# Nanobody design against bacterial ribosome-binding factor A

A phenylalanine on a loop, just ahead of a short strand, was the most distinctive residue of this site on bacterial ribosome-binding factor A. An arginine-rich helix lay beside it.

Target sequence: MKRQRLDKIDRLIQRELARIVREDLKDPRLGFVTITRVETTADLNYAKVHVGCIGDRHQAKQSLLALESAKRFLRGELGEAVDLRHTPELQFVEDRSAEKAIAVTHLIDEVVKERPGE

Starting nanobody (VHH): QVQLQQSGGGLVQAGGSLRLSCAASGRTSSIERVGWFRQAPGKEREFVGGIMLSIGSTTYADSVRGRFTISRDDAKATVYLQMNSLKPEDTAVYYCATDRLIERGGRTVPVLIWGQGTQVTVSS

Here is the predicted structure of the unmutated complex.
């Protein structure tokens, strides 16, 4: 698969997973998280999902546990949301470099485009 | 848009209690999570606790667990932070926040929407 198409697939998955996690995952362990990057294999078998967590170390661990225990649910929701030949299995990894970036994002939110219908 | 208006706070002696309020206005139906954060002078902002509104679940930072309680009044679109057994170390500006998704550069990213902040001062 061409790199440009794989990059588009990564952005599609990132967008849809961000929505699904925020709106559909009802797990009390889940805190404020952002999906910072998705890396999908060319055969669409696996997607590595990089997750930034806001909060202390305990909250971050709880958020990752919530995501890991919901892998099948999230994959199912993703499969309904995206038009791909195969829906990849999800592998969540923490993006610890994003913690500070997430904390700063609120200071520059007025320069970003709001999503319609939110 | 969603806006968060904070109220409560003030000066209290150690061992005392305060209740902070975070009232949402605008498109409040899109709010799923509300978090409380605090920032003491010269320190980084830290997470205090949060609530997931659809199921009412709460979580807390270790430093406040057992002393602080988050609750809500859905009719008023308001979330509360009840702070008991206050210590001088709890002195900070407290902020409530929620998230929303935005599009930026072909990516969907969360941004936090913050209340204006409320001073809490705990004297020894």
């Amino acid at each position: 698969m061409k790199r440009q198409r794989l990059d588009k697939i990564d952005r599609l998955i990132q967008r849809e997973l961000a929505r699904i996690v925020r709106e559909d995952l009802k797990d009390p362990r889940l805190g404020f998280v952002t999906i910072t990057r998705v890396e999908t294999t060319a055969d669409l078998n696996y997607a590595k999902v990089h997750v930034g967590c806001i909060g202390d170390r305990h909250q971050a661990k709880q958020s990752l546990l919530a995501l890991e225990s919901a892998k099948r649910f999230l994959r199912g929701e993703l499969g309904e949301a995206v038009d791909l030949r195969h829906t990849p299995e999800l592998q969540f990894v923490e993006d610890r470099s994003a913690e500070k970036a997430i904390a700063v994002t609120h200071l520059i939110d007025e320069v970003v485009k709001e999503r319609p219908g939110e | 848009q969603v806006q968060l208006q904070q109220s409560g706070g003030g000066l209290v002696q150690a061992g005392g209690s305060l209740r902070l309020s975070c009232a949402a206005s605008g498109r409040t139906s899109s709010i799923e999570r509300v978090g409380w954060f605090r920032q003491a002078p010269g320190k980084e902002r830290e997470f205090v606790g949060g609530i997931m509104l659809s199921i009412g679940s709460t979580t807390y930072a270790d430093s406040v667990r057992g002393r602080f309680t988050i609750s809500r009044d859905d009719a008023k679109a308001t979330v509360y932070l009840q702070m008991n057994s206050l210590k001088p170390e709890d002195t900070a500006v407290y902020y409530c926040a929620t998230d929303r998704l935005i599009e930026r550069g072909g990516r969907t990213v969360p941004v936090l929407i913050w209340g204006q902040g409320t001073q809490v001062t705990v004297s020894s």

Residues are numbered sequentially along each chain, not by an antibody scheme. At the start, binder R33, D99 and L112 surrounded that phenylalanine, target F32. CDR2 lay against target K26, P28 and L30, while CDR3 ran along the helix from R11 to R22. All structures were predicted, and each mutation's effect was judged from those predictions rather than measured. Every candidate was built on, and compared with, the best design up to that point, called the baseline.

1. G35->N added a side chain to a CDR1 glycine that had only grazed target F32. The modelled interaction got stronger, and the candidate became the baseline. N35 rested against F32, and as the pose shifted, binder R33 left that ring and hydrogen-bonded to the backbone of target L25. Filling space beside the ring probably helped, although the rearrangement may also have contributed.

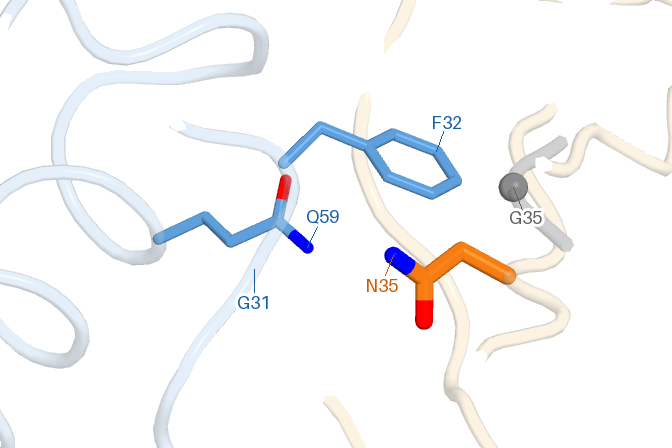
G35->N with the old residue in gray, the new side chain in orange and target G31, F32 and Q59 in blue. These views use one predicted model apiece and draw its polar contacts as dashes; only those that persist from model to model count as bonds in the text.

2. M52->Q replaced a CDR2 methionine lying against target K26 and D27. It came out ahead in the prediction and was carried forward. Q52 retained only the K26 contact. Binder E32 reached target R22, while binder S54 lost its hydrogen bond to K26. A polar amide may have suited this charged loop better than a hydrophobic side chain.

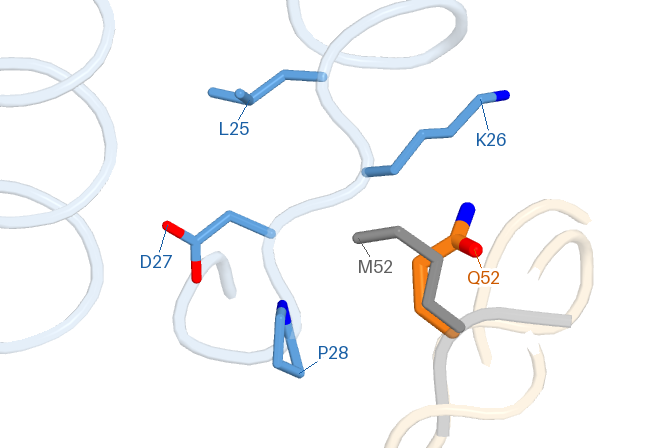
M52->Q beside target L25, K26, D27 and P28.

3. S57->L enlarged a CDR2 serine that sat against target P28. Computed binding went down sharply, so serine stayed. L57 merely skimmed target D27, P28 and L30, and binder R33 lost its hydrogen bonds to the backbone of target L25 and L30. The bulkier side chain probably did not fit and nudged the binder out of position.

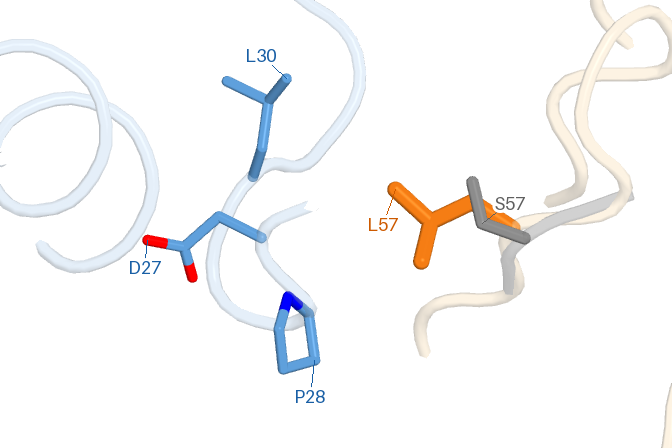
S57->L near target D27, P28 and L30, with the old binder overlaid on the new pose.

4. T98->I changed a CDR3 threonine at the fringe of target F32. The calculation strongly disfavored it, and the baseline stood. Isoleucine was just as peripheral, but the pose moved, separating binder L101 and R107 from target R19 and Q14. T98 may have helped shape CDR3, since its own target contact did not explain the loss.

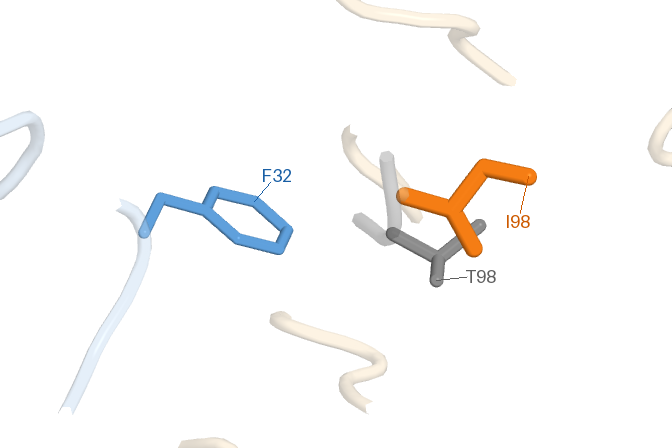
T98->I beside target F32.

5. T59->Y put an aromatic ring where a CDR2 threonine touched target P28. The mutation was predicted to be tolerated, with no clear gain, and was not kept. In a shifted pose, Y59 met target G31 and Q59, and framework F37 and F47 met target I54 and G55. Binder E32 lost its salt bridge to target K26, and binder N35 came off target F32. Gains and losses apparently cancelled.

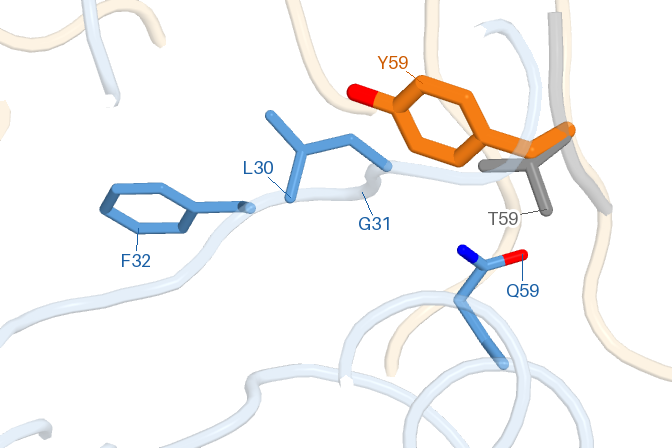
T59->Y near target L30, G31, F32 and Q59, with the old binder overlaid on the new pose.

6. R100->A shortened a CDR3 arginine that made only glancing contact with target R22. The modelled interaction got much weaker, and arginine was retained. A100 also just brushed R22, while a shift in pose cost the binder contacts with target Q14, R19 and R22. New hydrogen bonds from binder Q52 to the target backbone did not compensate. The arginine may have supported the loop conformation facing the helix.

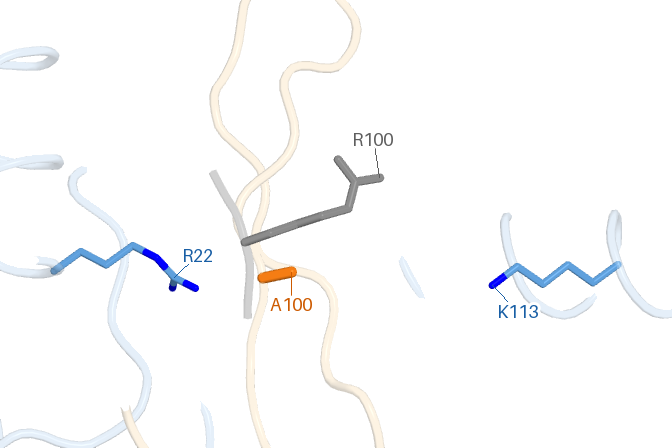
R100->A with target R22 and K113.

7. D99->E lengthened a CDR3 aspartate that touched target F32 and held target R22 through both a salt bridge and a hydrogen bond from its own backbone. The candidate came out far behind in the prediction and was dropped. The binder adopted a different pose, leaving E99 loosely near target T34 and I54. Because the charge was unchanged, aspartate's shorter reach was probably what mattered.

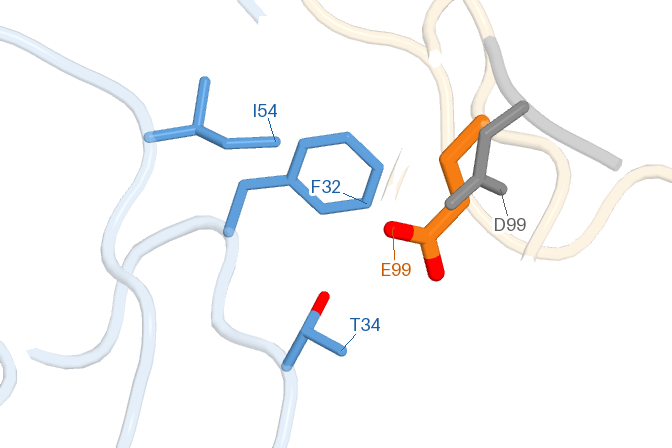
D99->E near target F32, T34 and I54, with the old binder overlaid on the new pose.

8. R100->G removed the side chain of the CDR3 arginine that grazed target R22. This was predicted to be severely damaging, and the baseline was unchanged. The binder could not be placed reliably, so no new contacts could be read. As with alanine, lost support for CDR3 was a plausible cause, perhaps compounded by glycine's flexibility.

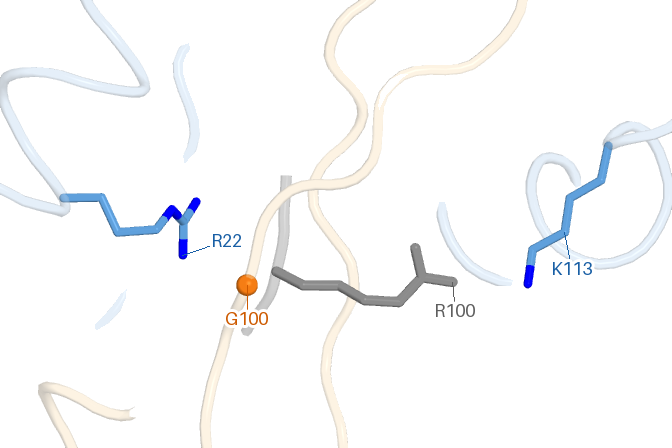
R100->G with target R22 and K113.

9. G106->Q introduced a long polar side chain at a CDR3 glycine lying loosely by target R11 and R15. Computed binding fell steeply, and the mutation was discarded. Q106 formed hydrogen bonds with target D7 and R11, but in a different overall pose. Accommodating glutamine likely cost more across the interface than those local bonds returned.

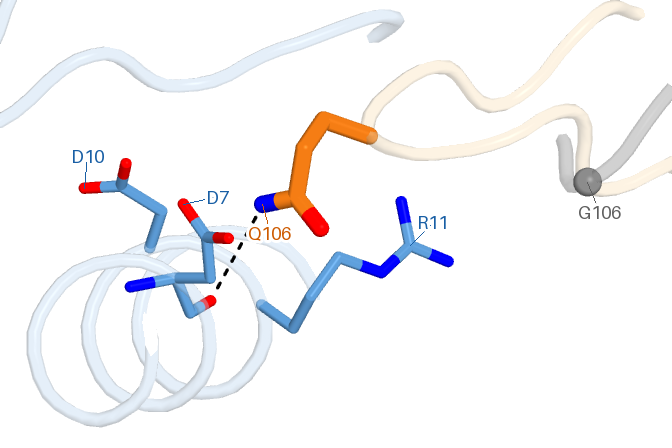
G106->Q near target D7, D10 and R11, with the old binder overlaid on the new pose.

10. P110->T replaced a CDR3 proline resting on target T34. The calculation favored it, and it joined N35 and Q52 in the baseline. T110 lay against target V33 and T34, hydrogen-bonding to the backbone of V33 and through its own backbone to T34. Binder S54 also regained its bond to target K26. Threonine offers a hydroxyl and a backbone NH, both absent from proline, which probably suited this strand.

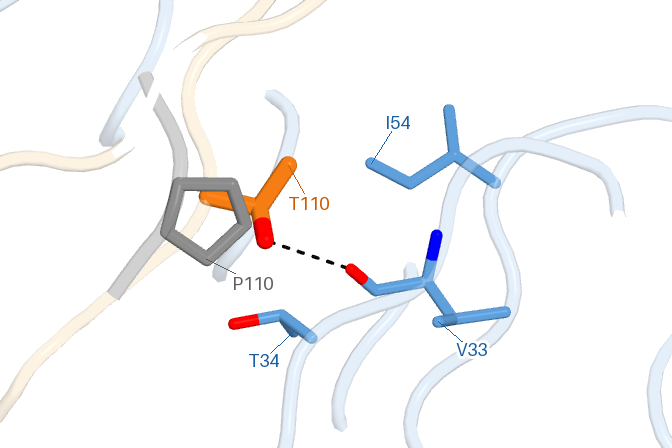
P110->T beside target V33, T34 and I54.

11. G106->A added a methyl group to the CDR3 glycine, which now brushed only target R11. The candidate came out level in the prediction, so glycine remained. A106 settled against R11, and with a shift in pose binder L101 reached target A18. The position seemed to have room for a small side chain, though glutamine had been too disruptive.

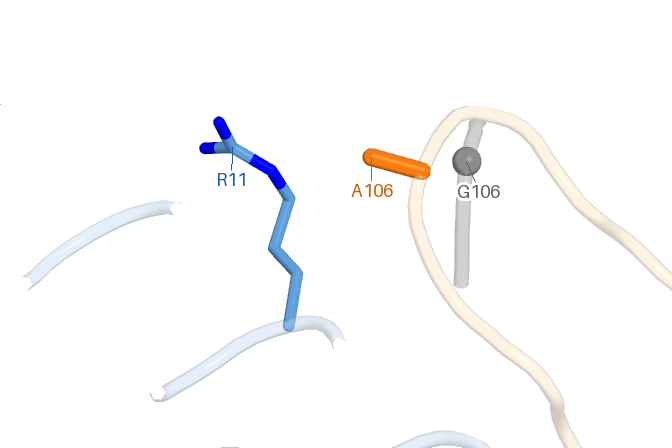
G106->A beside target R11.

12. R104->Y exchanged a CDR3 arginine that had no consistent target partner. Computed binding was essentially unchanged, and the mutation was not adopted. Y104 lay against target I108 and V111, and binder I102, V109 and V111 also gathered on target I108. The contacts did not explain why this extra hydrophobic patch brought no benefit.

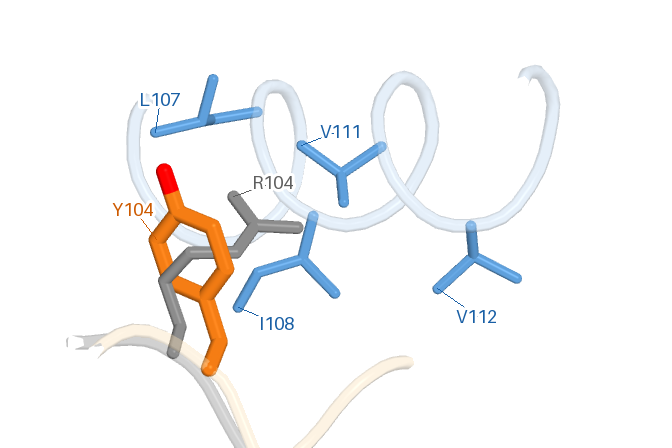
R104->Y with target L107, I108, V111 and V112.

13. E32->P replaced a CDR1 glutamate that touched target R22 and E23 and formed a salt bridge with target K26. The calculation showed no real preference, and glutamate stayed. P32 kept only the R22 contact, while binder R33 traded a hydrogen bond to the target backbone at L30 for one at R22. The salt bridge appeared dispensable, perhaps because neighboring contacts adjusted.

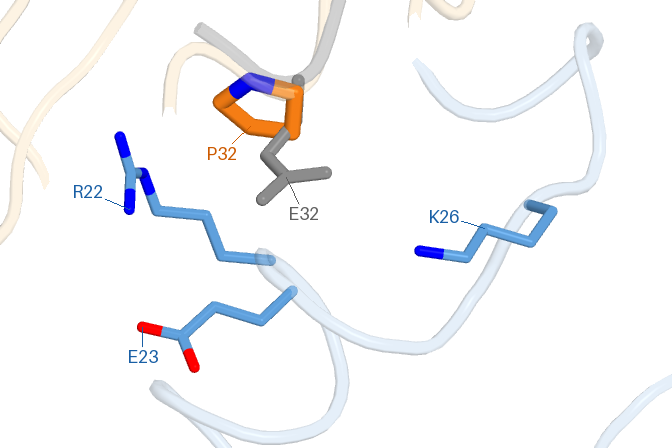
E32->P beside target R22, E23 and K26.

14. L112->I moved the branch point of a CDR3 leucine that contacted target F32 and I54 and whose backbone bonded to target H106. It was predicted to be tolerated but no better, leaving the baseline as it was. I112 lost the H106 bond and kept both hydrophobic contacts, suggesting that either aliphatic shape could cover this patch.

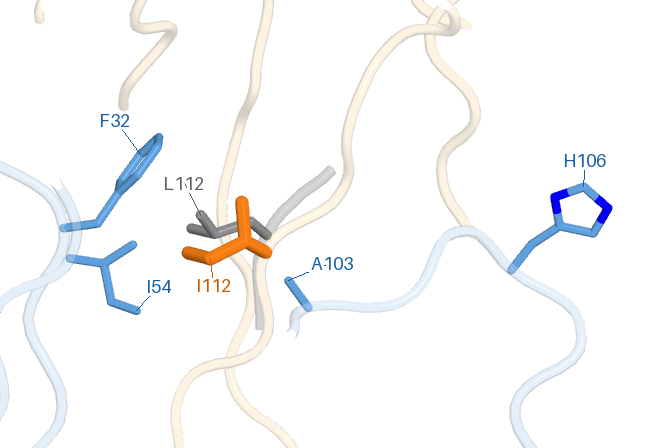
L112->I with target F32, I54, A103 and H106.

15. E32->Q neutralized the CDR1 glutamate that paired with target K26 and lay against target R22 and E23. The modelled interaction stayed about as strong, and the mutation was not carried forward. Q32 preserved the R22 and E23 contacts without the salt bridge. Together with the proline result, this suggested that the charge contributed little, as is common for ion pairs exposed to water.

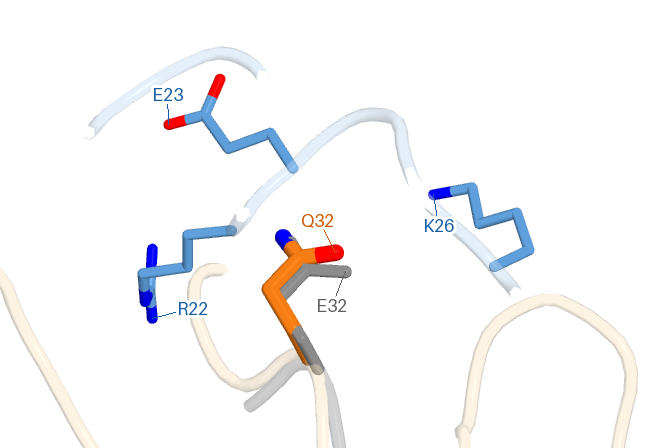
E32->Q beside target R22, E23 and K26.

The best design overall was candidate 10, combining G35->N, M52->Q and P110->T. It came out far ahead of the starting nanobody in the prediction, and its interface was modelled with confidence.

Final sequence: QVQLQQSGGGLVQAGGSLRLSCAASGRTSSIERVNWFRQAPGKEREFVGGIQLSIGSTTYADSVRGRFTISRDDAKATVYLQMNSLKPEDTAVYYCATDRLIERGGRTVTVLIWGQGTQVTVSS

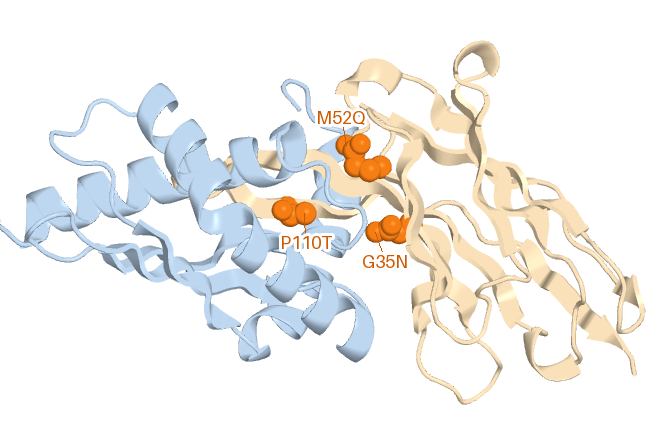
The whole final complex, with the target in pale blue, the binder in pale orange and the side chains of N35, Q52 and T110 as orange spheres.

Against this target, the predictions favored a binder that enclosed target F32 and made polar contacts on either side. Binder R33, N35, F37, A97, D99 and L112 surrounded the ring, with asparagine preferred to glycine at 35 and either leucine or isoleucine accepted at 112. Target R22 was best served by a short acidic side chain at binder 99, and the target strand at V33 and T34 by a hydrogen-bonding threonine at binder 110. Along the target loop from L25 to L30, the favored arrangement had binder R33 bonding to the backbone, a polar glutamine at 52 and a small serine at 57.

The predictions argued against leucine at binder 57, glutamine at 106, and the changes tried at T98, D99 and R100, even where the original residue hardly met the target. They were largely indifferent to the charge at binder 32 and to tyrosine at 59 or 104. Every strongly disfavored mutation moved or unsettled the pose, and new contacts alone did not ensure stronger computed binding.